Antibody variants against the Sushi domain of glycerotoxin

The surface covered by this antibody Fv consisted of a few short strands and their adjoining loops on the Sushi domain of glycerotoxin paralog 1, from Glycera tridactyla. It mixed small and polar side chains with some hydrophobic and charged ones. All structures and changes in binding described here were computed, and none was measured.

Target sequence: VECEPLTLANGKVQSNKGSWIFGSRALFTCDDQARSVLDGPSYITCNLDAAGLTASWSGTSPTCQN

Starting Fv: VH: QVQLVQSGAEVKKPGSSVKVSCKASGYTFTNYDLNWVRQAPGQGLEYLGIIAPRLLKSNYNEKFKGRVTITADKSTSTAYMELSSLRSEDTAVYYCARVPINPWEDTGNSYVWGQGTMVTVSS VL: DVVMTQSPLSLPVTLGQPASISCRSSQSLLLGDGNTYLYWFQQRPGQSPRRLIYQVSNRASGVPDRFSGSGSGTDFTLKISRVEAEDVGVYYCMQNRSGRYTFGQGTKLEIK

Modelled complex:
């Protein structure tokens, strides 16, 4: 069971497990760290729902802000 | 007002089946999941399984897999739990309970219990 | 499955005095999202259970502030600062760290 893939404008999203399987983390970094900051979490987690049937991200993706 | 109303008490013989209903009202049926839990007389709570009405799919406690079937009817906002091959040890109060789909988004109002249904299995 | 162990199983308390109930899980209930999936329920005599506490320390709607939860990892506590007559009943901890709900054995609170 996997979460939907994420993207980050002017940044990148990396999985700590190489896929979006439940239990993985989406790690966010901005491309130009000298000129932009991450507005929001530095990672979110792919969690199982209460029924154990689907997976969803634990929060909302951040943005890269200048 | 959120409410879960269960069907009435049942007396069953060993080897038969029972089907308990749980009618939901006061909320959008597909926005929450429903647990089934039982409690034998003088005993604690025991999880049976869960249904996701938005998917019409269920997951079960392995102890009961093969004997329990949990279903739902979206048009009547009603969930059902059927337990087959009844034994005297299945004598219990059976509860349905509303639970959040995403536990990390839980709120103080997410969890609601039905009134319970006594099922007695005796010869 | 995650085993939940409560202590004590029987808790006689004098009215107006504090009460404390312990719950231990066989695995950490802290997940990678930073949340801990530990819950407390109350069942008064002859009634359905009701939720008291969700995610360790959050009171459910309508639960008096004399009820508080604490703990982390595998060790958790429910406290009642001043026991009232209406608090008689059985208290259960529960976990749902991975979609497979399990309950503690229950703690029967009674007035002595």
């Amino acid at each position: 069971v996997e979460c939907e893939p994420l993207t980050l404008a002017n940044g990148k999203v990396q999985s700590n497990k190489g896929s979006w399987i439940f239990g993985s983390r989406a790690l966010f970094t901005c491309d130009d760290q000298a000129r932009s900051v991450l507005d929001g979490p530095s990672y979110i987690t792919c969690n199982l729902d209460a029924a154990g049937l689907t997976a969803s991200w634990s929060g909302t993706s951040p943005t890269c802000q200048n | 007002q959120v409410q879960l109303v269960q069907s009435g008490a049942e007396v069953k013989k060993p080897g038969s089946s029972v089907k308990v209903s749980c009618k939901a009202s006061g909320y959008t049926f597909t926005n929450y999941d429903l647990n089934w839990v039982r409690q034998a007389p003088g005993q604690g709570l025991e999880y049976l399984g869960i249904i996701a009405p938005r998917l019409l799919k269920s997951n079960y406690n392995e102890k009961f897999k093969g004997r329990v079937t949990i279903t739902a009817d979206k048009s009547t906002s009603t969930a059902y739990m059927e337990l087959s091959s009844l034994r005297s040890e299945d004598t219990a109060v059976y509860y349905c309970a509303r639970v959040p789909i995403n536990p990390w988004e839980d709120t103080g109002n997410s969890y609601v219990w039905g009134q319970g249904t006594m099922v007695t299995v005796s010869s | 499955d995650v085993v939940m162990t409560q202590s004590p199983l029987s808790l006689p308390v004098t009215l107006g005095q504090p009460a404390s109930i312990s719950c231990r899980s066989s695995q950490s209930l802290l997940l990678g999202d930073g949340n801990t999936y530990l819950y407390w329920f109350q069942q008064r005599p002859g009634q359905s259970p009701r939720r008291l506490i969700y995610q360790v320390s959050n009171r459910a709607s309508g639960v008096p502030d004399r009820f508080s939860g604490s703990g982390s990892g595998t060790d958790f506590t429910l406290k009642i600062s001043r026991v009232e007559a209406e608090d008689v009943g059985v208290y259960y901890c529960m976990q749902n760290r991975s979609g497979r709900y399990t309950f503690g054995q229950g703690t029967k609170l009674e007035i002595k």

Residues were numbered sequentially along each chain, not by an antibody scheme, and VH and VL mark the binder's heavy and light chains. Each step was compared with the baseline, the best design up to that point. The first baseline was the starting Fv, which could not be placed reliably on the target and so had no contacts to compare.

Step 1 combined VH Ile101Thr + VL Gly32Asp + VL Asp33Asn + VL Asn96Leu, and predicted binding was about the same. The substitutions made CDR-H3 more polar, moved a negative charge one place along CDR-L1 and removed an amide from CDR-L3. The Fv still had no settled position, and none of them was kept.

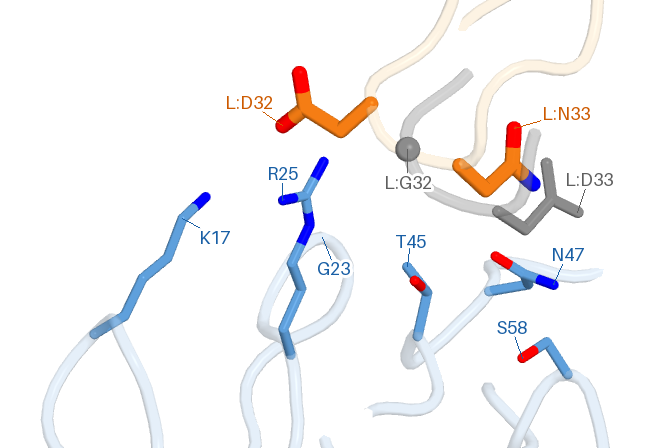
VL Gly32Asp + VL Asp33Asn, with old side chains in gray, new ones in orange, and target Lys17, Gly23, Arg25, Thr45, Asn47 and Ser58 in blue. The close-ups each come from a single predicted structure, whose polar contacts are dashed; the text counts only contacts that most of the models share.

Step 2, VH Ile101Thr alone, was predicted to be neutral. Threonine preserved the branched shape of isoleucine at this CDR-H3 position while adding a hydroxyl, but no dependable binding mode emerged and the baseline stayed.

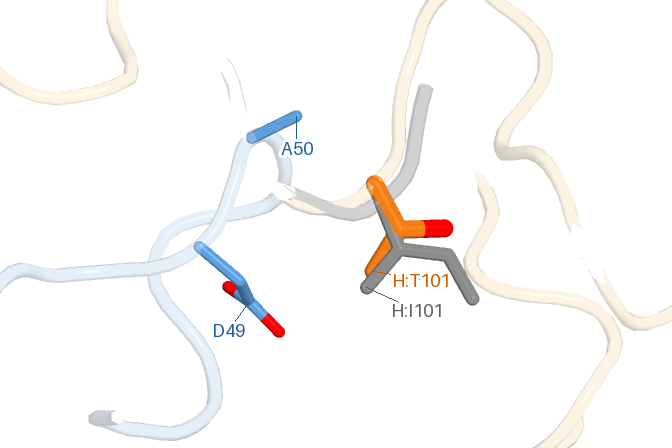
VH Ile101Thr with target Asp49 and Ala50.

In step 3, VH Lys57Arg + VL Gly32Glu left predicted binding essentially unchanged. The first substitution conserved a positive charge in CDR-H2, and the second put a long acidic side chain into CDR-L1. The complex remained uncertain, and the pair was dropped.

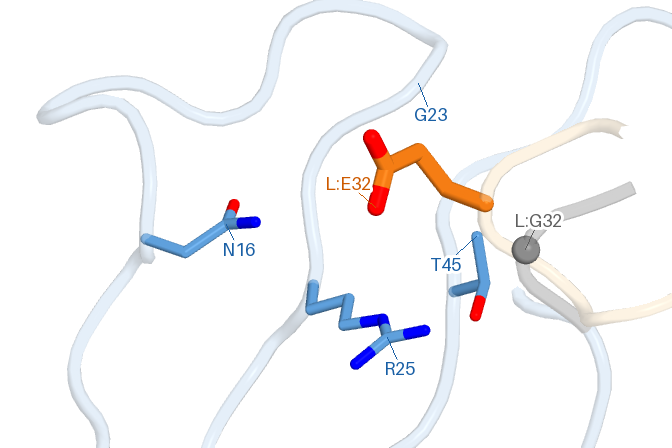
VL Gly32Glu with target Asn16, Gly23, Arg25 and Thr45.

Step 4 introduced VH Ser58Leu + VH Trp104His + VL Gly99Gln + VL Tyr101Met, and the variant was predicted to bind more weakly. It lost a large aromatic side chain from both CDR-H3 and CDR-L3, and gained bulk at small residues of CDR-H2 and CDR-L3. With simultaneous changes and no trustworthy structure, the loss could not be assigned to any one of them.

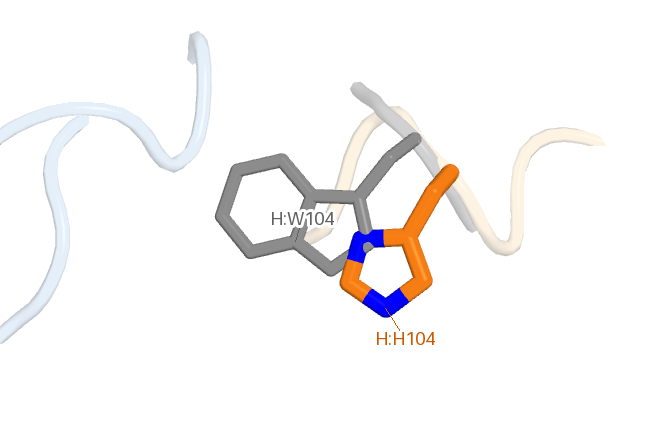
VH Trp104His, with the old binder laid onto the new pose and no target residue near enough to draw.

Step 5, VH Ser58Ala + VH Ile101Thr, was expected neither to help nor to hurt. This variant did have a defined position on the target. VH Ala58 in CDR-H2 grazed target Leu53, and the backbone of VH Thr101 formed a hydrogen bond with the backbone of target Ala50. Identifiable contacts thus did not guarantee stronger predicted binding, and the starting Fv remained the baseline.

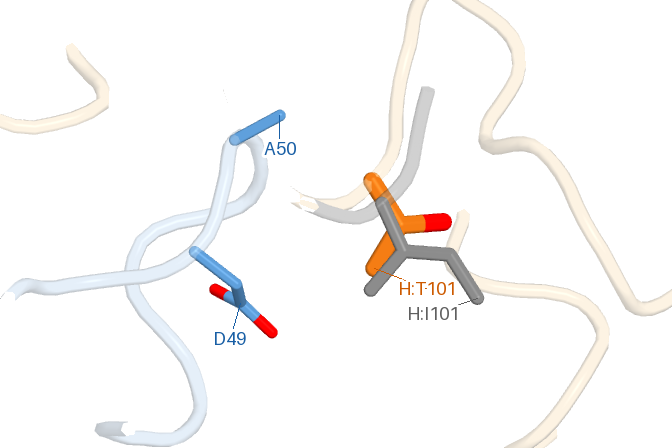
VH Ile101Thr shown beside target Asp49 and Ala50.

With VH Pro103Glu + VL Asp33Leu in step 6, predicted binding was weaker. A flexible acid replaced a proline that may have stiffened CDR-H3, and a hydrophobic side chain replaced an acid in CDR-L1. There were no reliable contacts to show which change mattered.

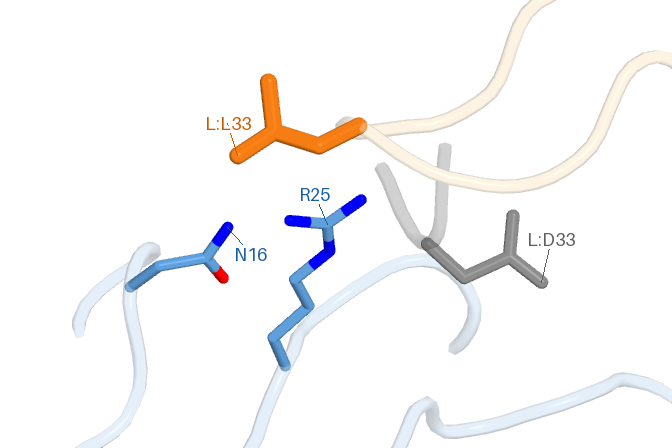
VL Asp33Leu with target Asn16 and Arg25, the old binder superimposed on the new pose.

Step 7, VH Lys57Ile, was predicted to be deleterious. Isoleucine removed the CDR-H2 charge that arginine had conserved in step 3. That might indicate a preference for a basic or polar residue here, but the variant's placement was too uncertain to suggest a partner.

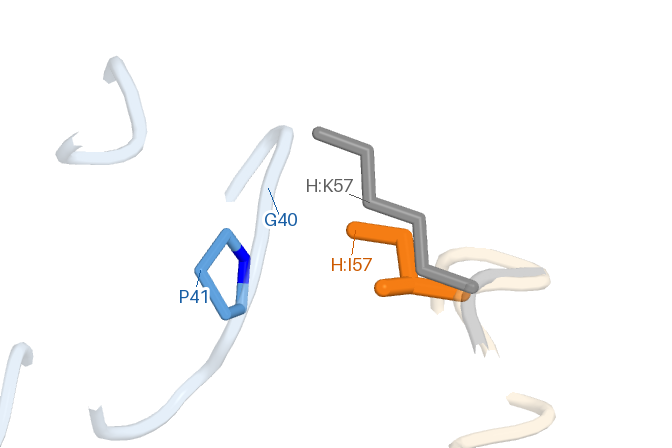
VH Lys57Ile with target Gly40 and Pro41, the old binder laid onto the new pose.

Step 8 joined VH Arg54Asp + VL Asp33Asn + VL Ala60Asp + VL Asn96Leu, with no appreciable change in predicted binding. In the modelled complex, VH Asp54 in CDR-H2 formed a salt bridge with target Arg25, while VL Asn33 lay against target Asp49 and hydrogen-bonded to target Ser56. Neither VL Asp60 in CDR-L2 nor VL Leu96 touched the target consistently. Although the charge pairing looked plausible, the set was not carried forward.

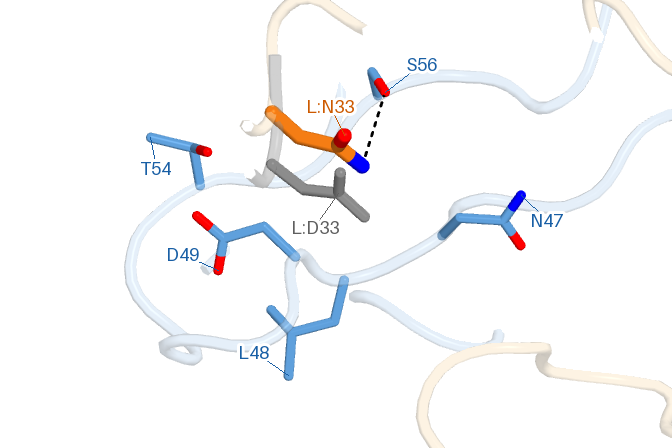
VL Asp33Asn with target Asn47, Leu48, Asp49, Thr54 and Ser56, the old binder overlaid on the new pose.

Step 9 used only VL Asp33Asn + VL Asn96Leu and was predicted to be neutral. Removing the CDR-L1 charge and the CDR-L3 amide, without the other substitutions of step 8, left the Fv's orientation unresolved and the baseline as it was.

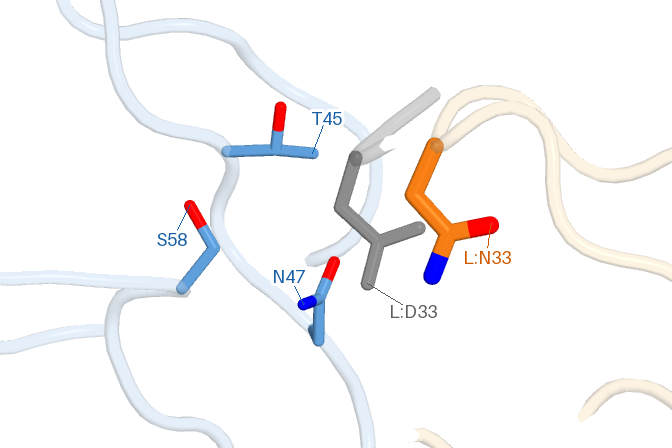
VL Asp33Asn with target Thr45, Asn47 and Ser58.

Step 10 paired VH Ser58Ala + VL Asp33Asn, which was expected to hurt. Both the loss of this CDR-H2 hydroxyl and the loss of this CDR-L1 charge had appeared in neutral combinations. No credible interface was available to explain why this pairing fared worse.

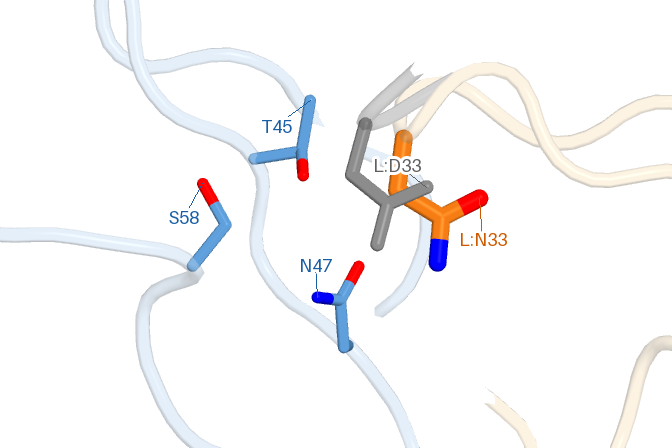
VL Asp33Asn shown beside target Thr45, Asn47 and Ser58.

In step 11, the variant with VH Arg54Asp alone was predicted to bind more weakly. The charge reversal in CDR-H2 gave no well-defined complex by itself, which suggested that its salt bridge in step 8 had depended on the accompanying VL substitutions.

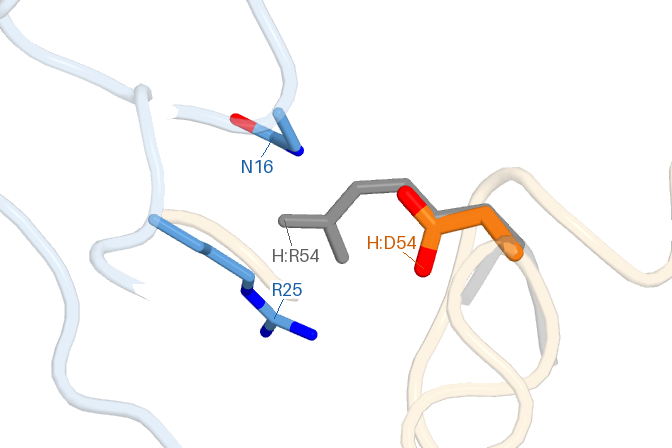
VH Arg54Asp with target Asn16 and Arg25, the old binder laid onto the new pose.

Step 12, VL Asp33Gln, weakened predicted binding. A longer, neutral amide replaced the short acid in CDR-L1, but the structure was too doubtful to supply a reason. The baseline was still the starting Fv.

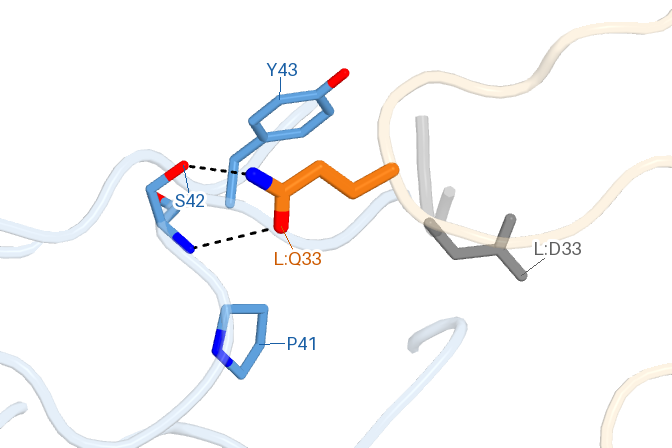
VL Asp33Gln with target Pro41, Ser42 and Tyr43, the old binder superimposed on the new pose.

Step 13 combined VH Ser58Ala + VH Ile101Thr + VH Asn102Lys + VL Asp33Asn, and the variant was predicted to bind more tightly. It became the baseline and, unlike the starting Fv, had a defined interface. VH Thr101 rested against target Asp49 and made a backbone hydrogen bond with target Ala50. VL Asn33 lay against target Thr45 and Asn47 and hydrogen-bonded to the latter, a different location from the one it took in step 8. VH Ala58 only brushed target Leu53, and VH Lys102 in CDR-H3 made similarly faint contact with target Asp49 and Ser56. The lysine was the one substitution not seen earlier, but this step alone could not apportion the gain.

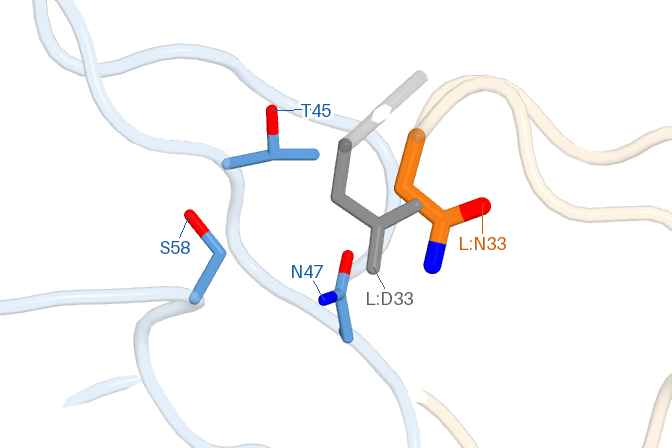
VL Asp33Asn and the target's Thr45, Asn47 and Ser58.

Step 14, the reversion VL Asn33Asp, was predicted to be neutral, so the baseline kept asparagine. Aspartate still touched target Asn47 but lost the hydrogen bond to it and the contact with target Thr45, implying that these added little overall. This variant also differed from that of step 5 only by VH Asn102Lys, which pointed to the lysine as important, at least alongside VH Ala58 and Thr101. Attraction to the negative charge of target Asp49 was a possible reason, though such slight contact did not establish it.

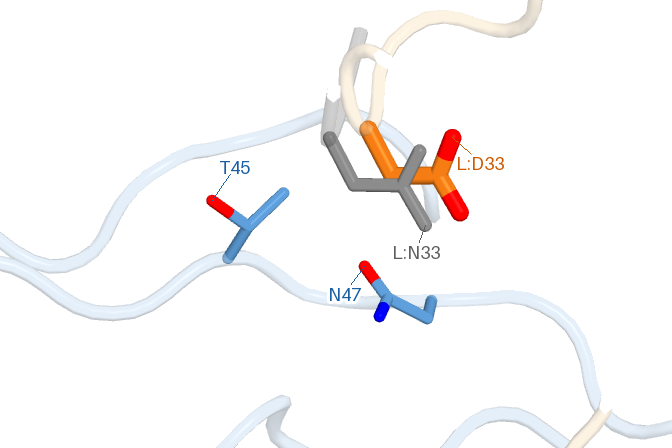
VL Asn33Asp with target Thr45 and Asn47.

Step 15 made VH Asp33Tyr + VL Asn33Thr, and predicted binding was stronger. In CDR-H1, VH Asp33 had scarcely reached target Ala50 and Ala51. Tyrosine packed against both and against target Asp49, to which it also formed a hydrogen bond. Replacing an acid near another acid with a ring able to cover small alanines plausibly suited this loop. In CDR-L1, VL Thr33 gave up the hydrogen bond to target Asn47, but kept packing against target Thr45 and Asn47 and added target Gly23. Elsewhere, VH Ile50 lost contact with target Ala50, and VH Trp104 with target Leu48. Both substitutions entered the baseline, their separate contributions unknown.

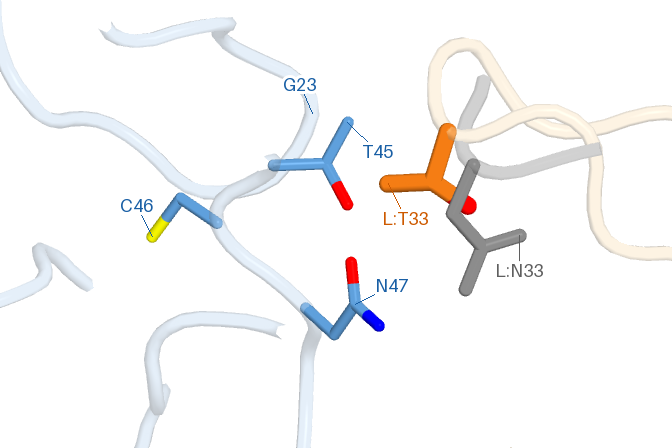
VL Asn33Thr with target Gly23, Thr45, Cys46 and Asn47.

Step 16, VH Trp104His, was predicted to be strongly deleterious. The CDR-H3 tryptophan had lain across target Asn47 and Ser56, and with histidine the Fv could no longer be placed reliably. The smaller, more polar ring probably could not replace the broad face of the indole over these strands. Tryptophan was retained.

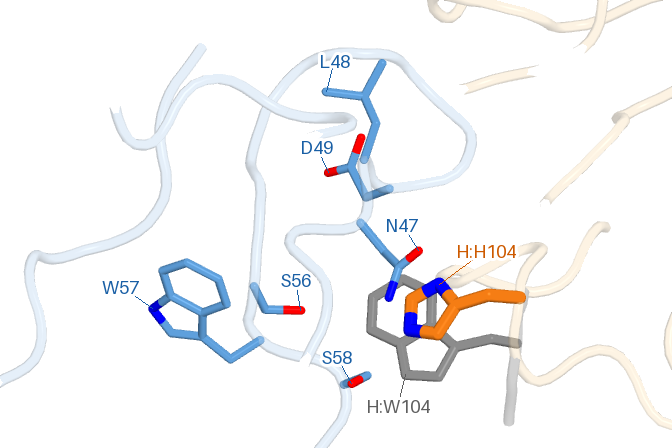
VH Trp104His with target Asn47, Leu48, Asp49, Ser56, Trp57 and Ser58.

Step 17, VL Gly32Asp, was expected to help and was carried forward. Glycine at this CDR-L1 position had only skimmed target Gly23 and Arg25. Aspartate packed against target Gly23 and formed a salt bridge with target Lys17, so charge complementarity was the likely source of the gain. Acids here had brought no predicted improvement within the combinations of steps 1 and 3, perhaps because the benefit required the rest of the interface to hold the loop in place.

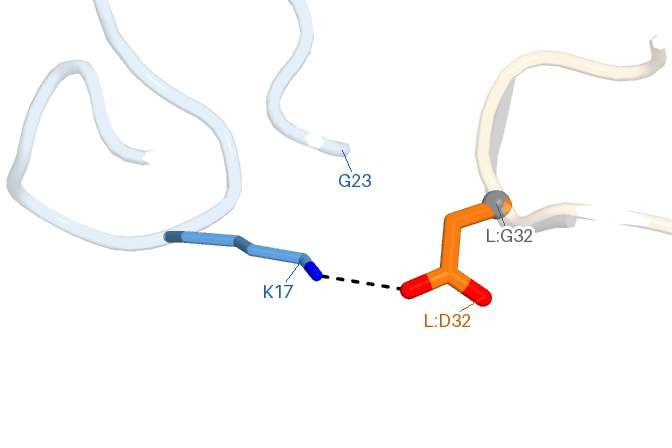
VL Gly32Asp with target Lys17 and Gly23.

In step 18, VH Thr101Lys made predicted binding slightly stronger and was kept. The hydrogen bond from this CDR-H3 residue to target Ala50 persisted, as a bond between backbones can when a side chain changes. Lysine gained no contact of its own, although VH Ile50 in CDR-H2 again packed against target Ala50. A small adjustment of the loops may have been responsible, but the contacts gave no firm explanation.

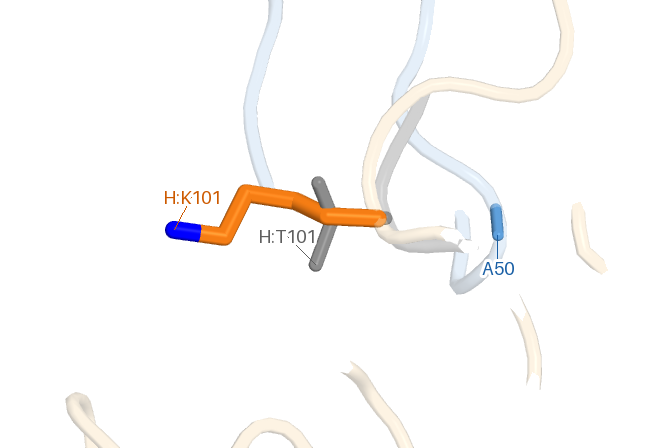
VH Thr101Lys with target Ala50.

The variant from step 18 ranked highest in the series and was predicted to bind far more tightly than the starting Fv, through a confidently modelled interface. It differed from the start by VH Asp33Tyr + VH Ser58Ala + VH Ile101Lys + VH Asn102Lys + VL Gly32Asp + VL Asp33Thr.

Final Fv: VH: QVQLVQSGAEVKKPGSSVKVSCKASGYTFTNYYLNWVRQAPGQGLEYLGIIAPRLLKANYNEKFKGRVTITADKSTSTAYMELSSLRSEDTAVYYCARVPKKPWEDTGNSYVWGQGTMVTVSS VL: DVVMTQSPLSLPVTLGQPASISCRSSQSLLLDTGNTYLYWFQQRPGQSPRRLIYQVSNRASGVPDRFSGSGSGTDFTLKISRVEAEDVGVYYCMQNRSGRYTFGQGTKLEIK

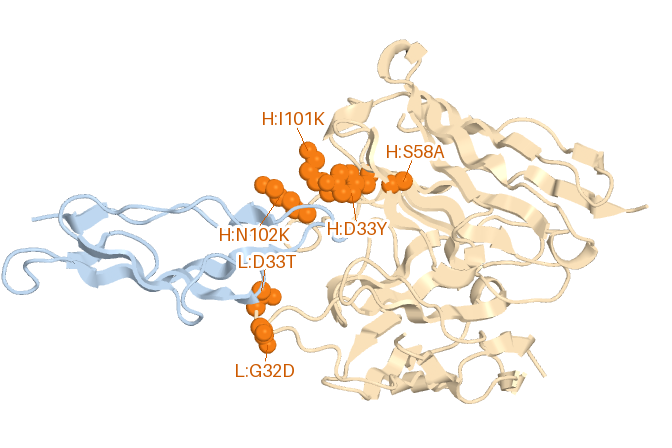
The whole final complex, with the target in pale blue, the binder in pale orange and the side chains that differ from the start as orange spheres.

Taken together, the predictions favored a binder that surrounded the target loop from Asp49 to Ala51, whose small alanines left the backbone accessible. VH Tyr33, Ile50 and Pro103 packed against this loop, and the tyrosine hydrogen-bonded to target Asp49. VL Asn96, VL Tyr101 and the backbone of VH Lys101 hydrogen-bonded to the backbone of target Ala50, while VH Asn59 did so to that of target Ala51. Several of these roles rested on the modelled structure and were never tested singly. Lysine was favored at VH 102, by indirect comparison, and slightly at VH 101.

Beside that loop, the predictions favored a large aromatic side chain at VH 104, where tryptophan covered target Asn47, Leu48, Ser56 and Ser58 in the final complex. They also favored aspartate at VL 32, facing target Lys17, and accommodated a compact polar residue such as threonine at VL 33, against target Gly23, Thr45 and Asn47. The clearest change to avoid was histidine in place of VH Trp104. In the starting background, VH Lys57Ile, VH Arg54Asp and VL Asp33Gln each also weakened predicted binding, for reasons the structures did not reveal.